Scientist: The site on this Algoriphagus glycosyltransferase mixes greasy side chains, exposed backbone and charges of both signs, spread over strands, loops and a helix. How does a nanobody cover the greasy parts while satisfying the polar ones?

The target sequence is: MRKEAIIIFQKNPEKGRVKTRLAADIGEDQALEVYLKLCEICYKTCNSYPADKFLFFDSYLPSDIIPGAEGFQYLIQDAGDLGNKMNEALQRILGKGYEKVVLIGTDCPELTSEHLKQAFEYLEYNDVVLGPALDGGYYLVGVKNKVPEIFDGIPWSTNEVLKKTIKKCTSIGLSYKSLTELSDLDTLDDWNRLKYLIVGNPG

The starting nanobody is: EVQLVESGGGLVQTGGSLRLSCTASGSLSSIGGMGWYRQVPGTQYELVAGILRSGILKYEDSVKGRFTISRDNAKNTLYLQMNSLKPEDTGMYYCAGDDEETLSASWGQGTQVTVSS

Structure prediction before any mutation:
Amino acid sequence: MRKEAIIIFQKNPEKGRVKTRLAADIGEDQALEVYLKLCEICYKTCNSYPADKFLFFDSYLPSDIIPGAEGFQYLIQDAGDLGNKMNEALQRILGKGYEKVVLIGTDCPELTSEHLKQAFEYLEYNDVVLGPALDGGYYLVGVKNKVPEIFDGIPWSTNEVLKKTIKKCTSIGLSYKSLTELSDLDTLDDWNRLKYLIVGNPG
Amino acid sequence: EVQLVESGGGLVQTGGSLRLSCTASGSLSSIGGMGWYRQVPGTQYELVAGILRSGILKYEDSVKGRFTISRDNAKNTLYLQMNSLKPEDTGMYYCAGDDEETLSASWGQGTQVTVSS
């Protein structure tokens, strides 16, 4: 068992249930294809960093091994808002004796293994690490030893998420460090800006 | 390692009922998120009904009101009561969950449900 773990949150990939804002502009078939490529990029990035990998699905367990995620463990997110889901997953993984845990989604194709390495390095000297997303959320959160009380009362799906999470850190005396700001892929504008990473088969 | 064993499948006529059981060997107390899955040959598995660690129940839309999932913690057994069965409910039914002890998925071997018209 490694001392470092990566949690990956994803949706079960189904037409009409993933990238719905993008699908409104490019169709459900193409939006699903984009989502699957985002997952593929995410798995490749995680495989380049030596941590144990835990892939949490939003609805159901996959019956087959997923290409690119063969060495990952497949689990299910619990119920509640995103804060409840993250808190439950982080508590489960830390509770098995991992010292540092980084949680990411699949929406950020700019995330690299160097960003993961830096996140785990920042956790040497900080209680929390955050990867700011351009939309005012974060693409990455990392913690060590125990889950801090920073996920309660956050207005998920707003541009206030990062700011209010940081305010929670400071209000309870936790240190934090931010990675560089990166962009999630959600809208048509995001797709047009980021598609070179997806259709160009980024390494 | 926990092994899951399903039982209770069989042949039933349209409108009939079946009760599936999933019994764990070993330490089932460590399996928190559990559910029933089904597969028609040549298709993907689909979640039929589940119990999350929070206790919240989930049902696939086509079975709502007809199927009931429940868990007996003292017996380490998960149940699926299936009423008003239809031919489209035919398939192999699997019990599965994520094991808190191993941080991994556990699957049973399946039990066949066949609903005749």

Colleague: Every structure and binding outcome here is computed, and none is measured. Numbering runs sequentially along each chain, without an antibody scheme. Initially, the nanobody's framework meets the target loop around Tyr60 and Leu61, CDR2 sits by Asp78 and Ala79, and CDR3 spans the strands and the helix carrying Arg92 and Lys96.

Scientist: What about Gly97Ser in CDR3? The glycine only grazes the target's Leu61.

Colleague: Predicted binding is much weaker, and no reliable pose emerges. Such a faint contact doesn't explain that, though the loop may depend on glycine's backbone freedom.

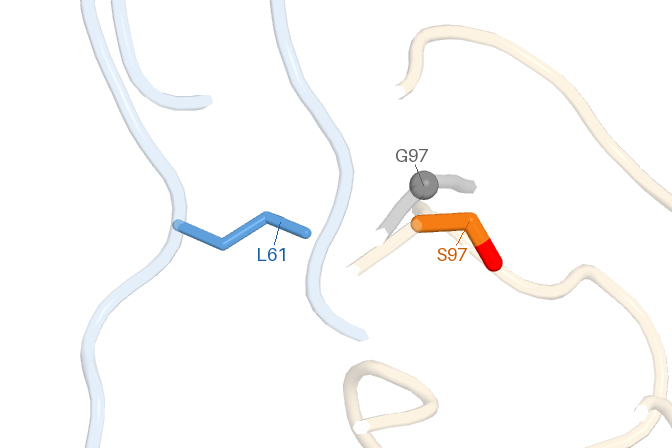
Gly97Ser is shown by the target's Leu61, with close-ups coloring old side chains gray, new ones orange and target residues blue. Only one of the repeated predictions is pictured each time, with dashes for its possible hydrogen bonds; the description keeps to bonds found in a majority of the models.

Scientist: In CDR2, Arg53 rests against the target's Arg92, positive beside positive. What does Arg53Asn do?

Colleague: The modelled interface deteriorates sharply, leaving no dependable pose. Arginines can stack despite their charges, so losing that long side chain may cost more than removing the repulsion saves.

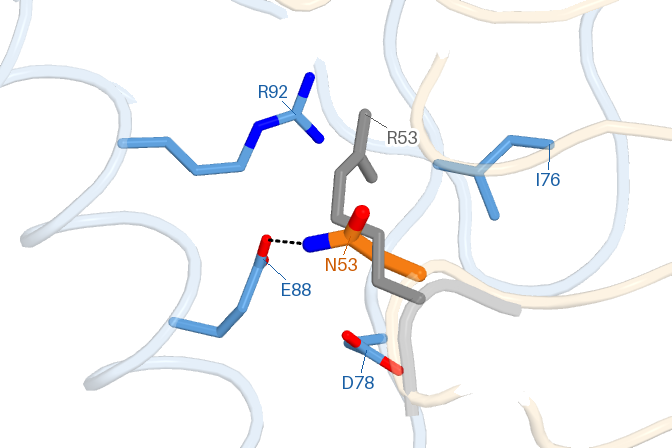
Arg53Asn is shown with the target's Ile76, Asp78, Glu88 and Arg92.

Scientist: And Lys58Leu in CDR2, where the lysine brushes the target's Asp58 and Ser59?

Colleague: Predicted binding is far weaker, with the nanobody's placement uncertain. Perhaps this polar edge suits an amine better than a hydrocarbon, but the contacts say little.

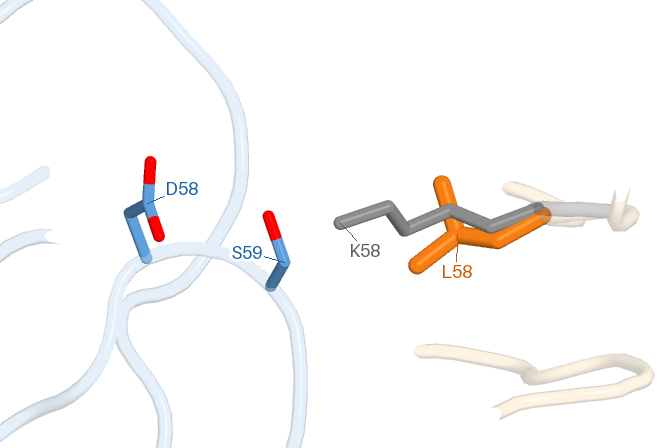
Lys58Leu is overlaid on the earlier pose, beside the target's Asp58 and Ser59.

Scientist: Leu52 in CDR2 lies against the target's Asp78 and Ala79. How does Leu52Tyr fare?

Colleague: The modelled interface improves, making this the best design so far. Tyrosine keeps those contacts and also reaches Ile76 in this model, so its broad ring probably covers the loop more fully.

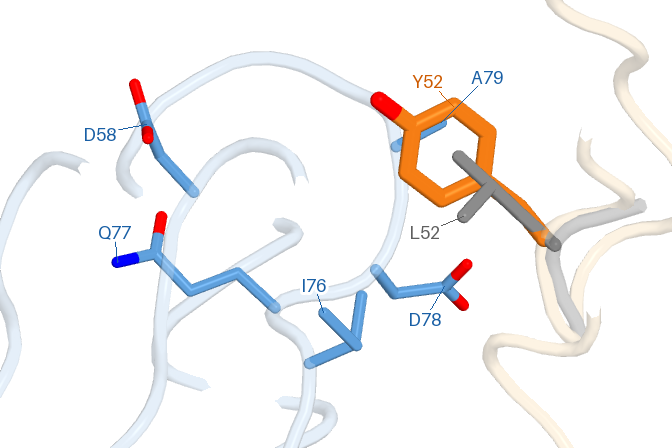
Leu52Tyr is shown with the target's Asp58, Ile76, Gln77, Asp78 and Ala79.

Scientist: With Tyr52 kept, what about Leu103Gln in CDR3? The leucine nestles against the target's Phe54, Ile93 and Lys96.

Colleague: Predicted binding becomes much weaker, and no convincing pose remains. A ring, a branched hydrocarbon and lysine's stem make a greasy patch, where an amide would probably give up water for little return.

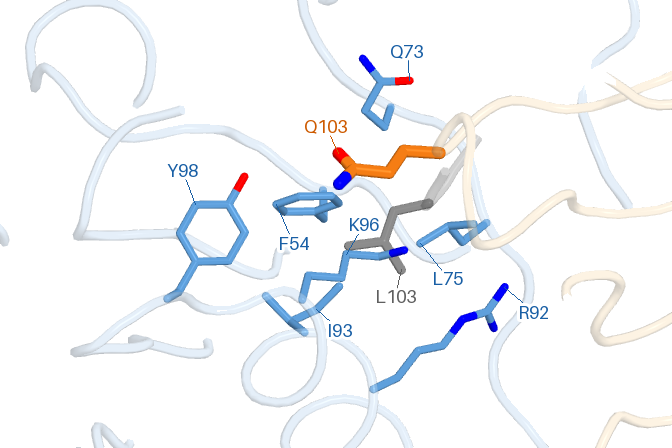
Leu103Gln is shown with the target's Phe54, Gln73, Leu75, Arg92, Ile93, Lys96 and Tyr98.

Scientist: Asp98 in CDR3 touches the target's Leu75, hydrogen-bonds to Ile76's backbone and forms a salt bridge with Arg92. What happens with Asp98Leu?

Colleague: The modelled interface deteriorates severely, and the pose is unresolved. Leucine could suit Leu75, but it can make neither polar interaction, which is the likely cost.

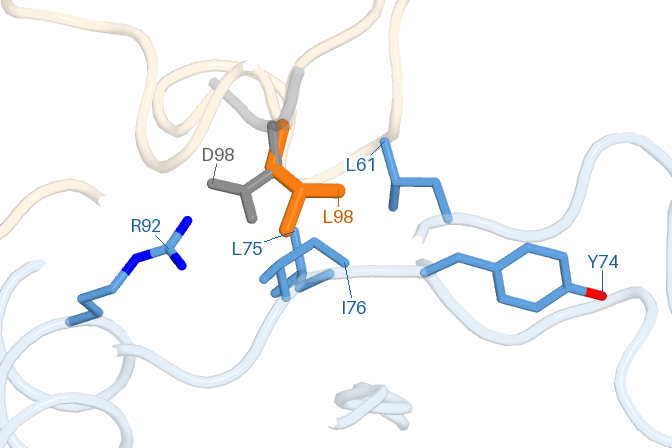
Asp98Leu is overlaid on the earlier pose, among the target's Leu61, Tyr74, Leu75, Ile76 and Arg92.

Scientist: And Asp98Glu, starting from those same contacts?

Colleague: Predicted binding is stronger, so this becomes the best design so far. Glutamate keeps the aspartate's partners. Elsewhere, the nanobody's Arg53 gains a salt bridge to the target's Glu88, while its Glu101 loses one to Lys96 and its Leu103 leaves Ile93. The longer acid may let the nanobody settle differently while staying anchored.

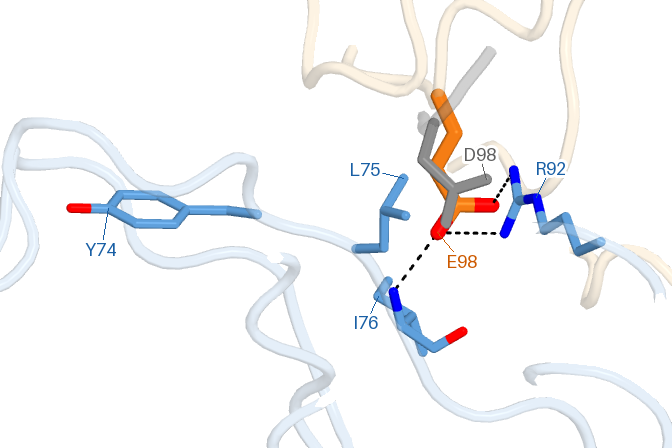
Asp98Glu is shown with the target's Tyr74, Leu75, Ile76 and Arg92.

Scientist: We now carry Tyr52 and Glu98. What about Ser54Tyr in CDR2? The serine hydrogen-bonds to the target's Asp78 through both backbone and side chain.

Colleague: Much weaker binding is predicted, without a trustworthy pose. A small hydroxyl can grip a carboxylate right beside the backbone, whereas tyrosine's probably sits too far out.

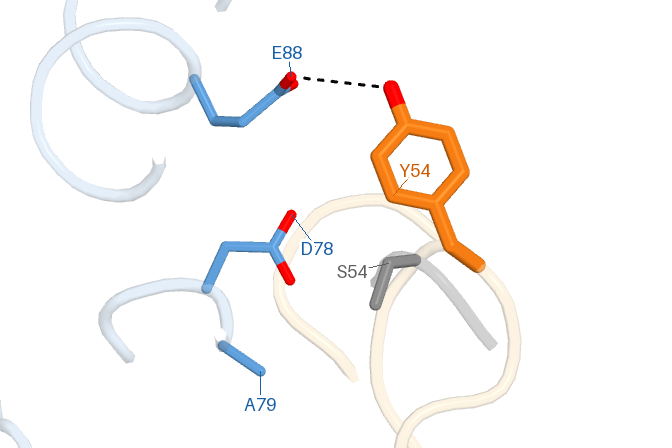
Ser54Tyr is shown with the target's Asp78, Ala79 and Glu88.

Scientist: Ser104 in CDR3 skims the target's Gln73, Tyr74 and Leu75. What does Ser104Glu give?

Colleague: The modelled interface deteriorates. Glutamate lies against Gln73, but the nanobody's Leu47 loses contact with the target's Tyr60. The acid gains no salt bridge and may nudge the framework away.

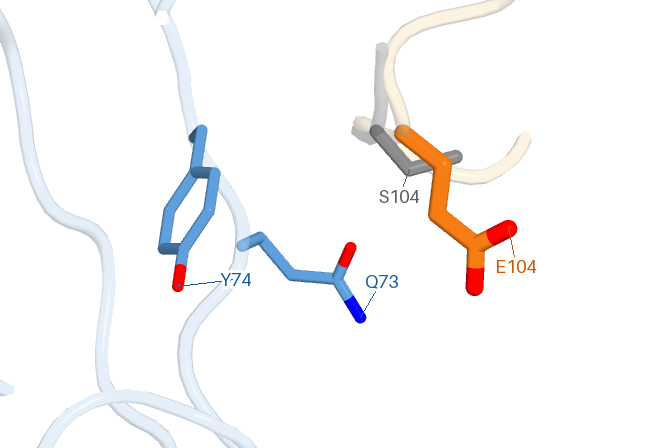
Ser104Glu is shown with the target's Gln73 and Tyr74.

Scientist: Back at Gly97, with its faint touch on the target's Leu61, how about Gly97Tyr?

Colleague: Predicted binding is weaker, and the ring finds no lasting contact with the target. Serine also lost ground here, in an earlier design, which points to a preference for glycine more than a simple size limit.

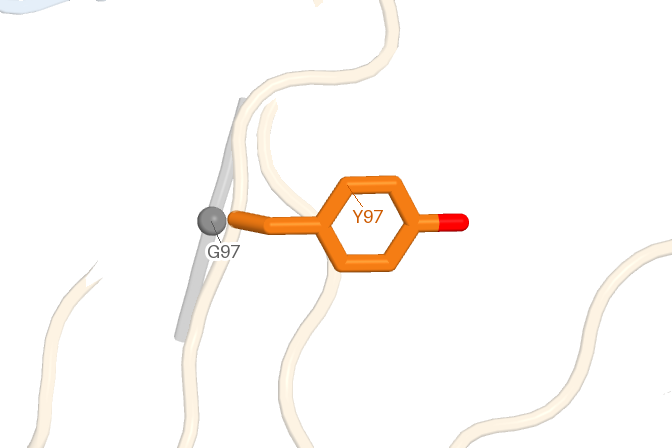
Gly97Tyr is shown with no target residue near enough to draw.

Scientist: In the best design so far, Tyr52 covers the target's Asp78 and Ala79. What about Tyr52Ser?

Colleague: This design has weaker predicted binding. Serine hydrogen-bonds to Asp78, and the nanobody's Glu98 now leans on Arg92, but its Lys58 loses a hydrogen bond to the backbone of the target's Ser59. The new bond apparently cannot replace the ring's coverage.

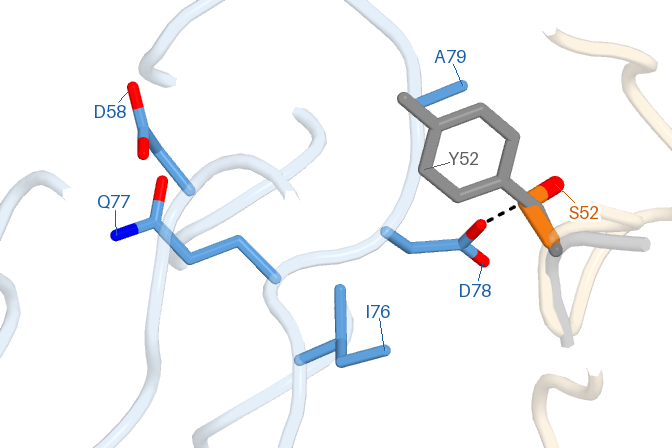
Tyr52Ser is shown with the target's Asp58, Ile76, Gln77, Asp78 and Ala79.

Scientist: Leu103 currently sits against the target's Phe54 and Lys96. How does Leu103Trp do?

Colleague: The modelled interface deteriorates greatly. Tryptophan keeps both partners and adds Gln73, Leu75 and Arg92, so touching more isn't enough. Its bulk may fit the patch poorly, although the contacts alone don't show why.

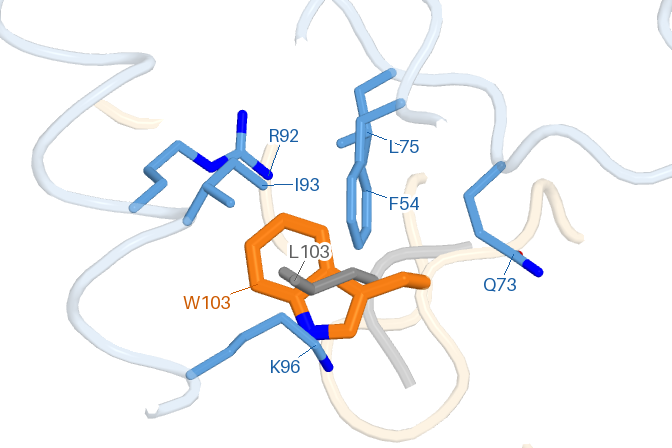
Leu103Trp is shown with the target's Phe54, Gln73, Leu75, Arg92, Ile93 and Lys96.

Scientist: And Ala96Ser, at the base of CDR3, where alanine just reaches the target's Leu61?

Colleague: Predicted binding comes out weaker. Serine touches Leu61 just as lightly, while the nanobody's Trp107 loses contact with the target's Ser63. The hydroxyl may disturb the local packing.

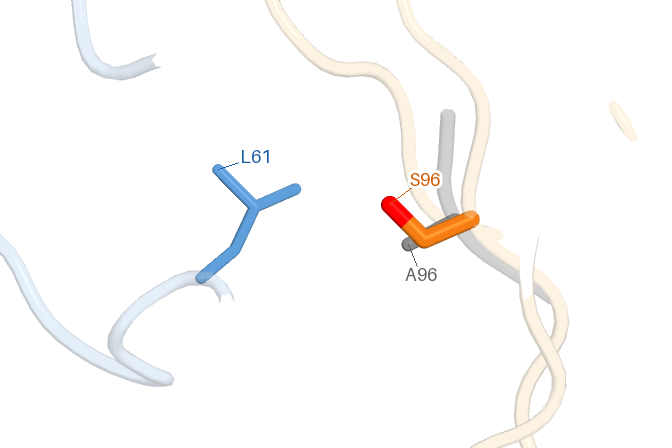
Ala96Ser is shown with the target's Leu61.

Scientist: What about Tyr52Gly, removing the ring that lies on the target's Asp78 and Ala79?

Colleague: The modelled interface deteriorates heavily. Glycine hardly meets Asp78, and the nanobody's Lys58 again loses its bond to Ser59. Together with leucine and serine, this suggests the position rewards broad coverage, which may also steady neighboring contacts.

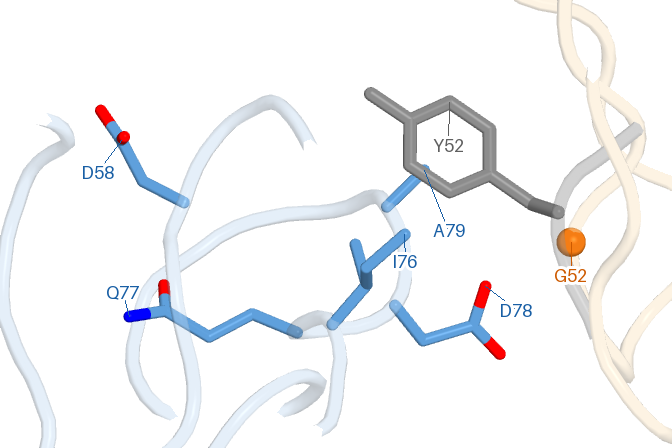
Tyr52Gly is shown with the target's Asp58, Ile76, Gln77, Asp78 and Ala79.

Scientist: How does Leu103Gln fare with Glu98 present and the leucine against the target's Phe54 and Lys96?

Colleague: Once more, predicted binding is far weaker. Glutamine contacts Gln73 and Lys96 but leaves Phe54. The nanobody's Trp107 picks up Pro62, while its Lys58 and Glu100 lose hydrogen bonds to Ser59 and Lys96, respectively. Given the tryptophan result, both greasiness and shape seem to matter.

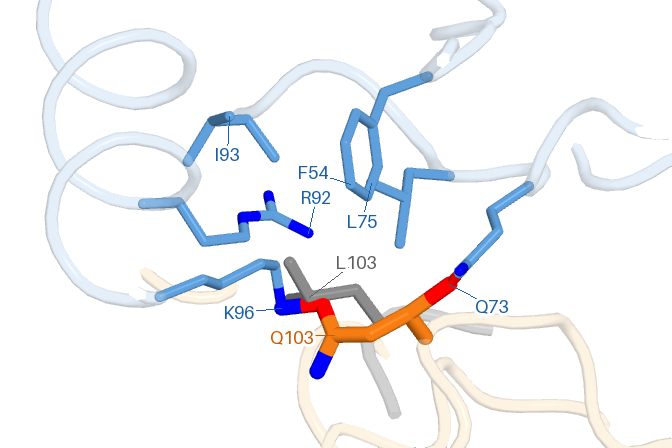
Leu103Gln is shown with the target's Phe54, Gln73, Leu75, Arg92, Ile93 and Lys96.

Scientist: Gly32 in CDR1 only brushes the target's Arg92. What does Gly32Asn do?

Colleague: The modelled interface deteriorates. Asparagine gets no firmer hold on Arg92. The nanobody's Arg53 gains a backbone hydrogen bond to Asp78, but its Leu47 leaves Tyr60, so a small shift may trade away framework packing.

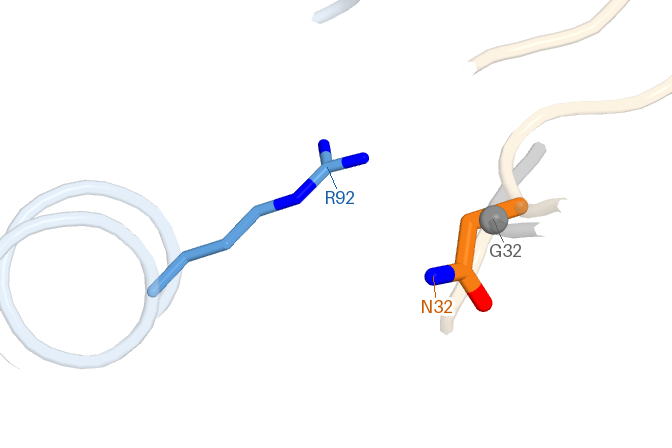
Gly32Asn is shown with the target's Arg92.

Scientist: Which design comes out best overall?

Colleague: Leu52Tyr/Asp98Glu, with much stronger predicted binding than the start and a confidently modelled interface.

Its sequence is: EVQLVESGGGLVQTGGSLRLSCTASGSLSSIGGMGWYRQVPGTQYELVAGIYRSGILKYEDSVKGRFTISRDNAKNTLYLQMNSLKPEDTGMYYCAGEDEETLSASWGQGTQVTVSS

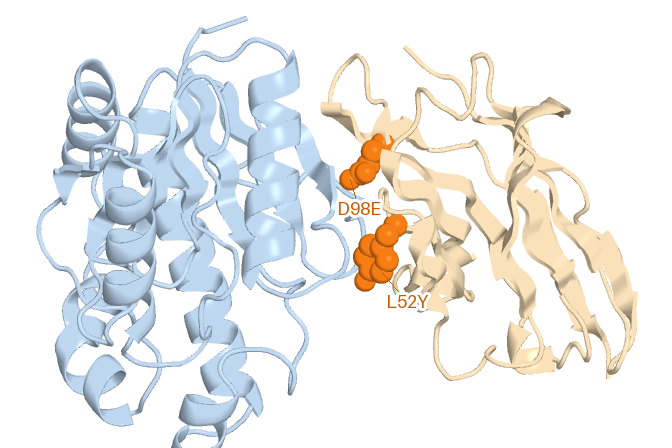
The whole final complex shows the target in pale blue, the nanobody in pale orange and the Leu52Tyr/Asp98Glu side chains as orange spheres.

Scientist: So what does this target want from a binder?

Colleague: In CDR3, the predictions favor an acid at 98, preferably glutamate, linking the target's Ile76 backbone and Arg92, and a medium-sized greasy leucine at 103 against Phe54 and Lys96. In CDR2, they favor tyrosine at 52 over Asp78 and Ala79, a small hydroxyl at 54 for Asp78, arginine at 53 by Glu88 and Arg92, and lysine at 58 by Ser59. The framework's Tyr37, Tyr45, Leu47 and Trp107 cover the target loop from Tyr60 to Ser63, though none was varied.

The predictions argue against shrinking 52, putting a ring at 54, removing the charges at 53, 58 or 98, or making 103 polar or bulky. They also favor leaving the nanobody's Gly32, Ala96, Gly97 and Ser104 alone, since a light contact need not mean room for a larger side chain.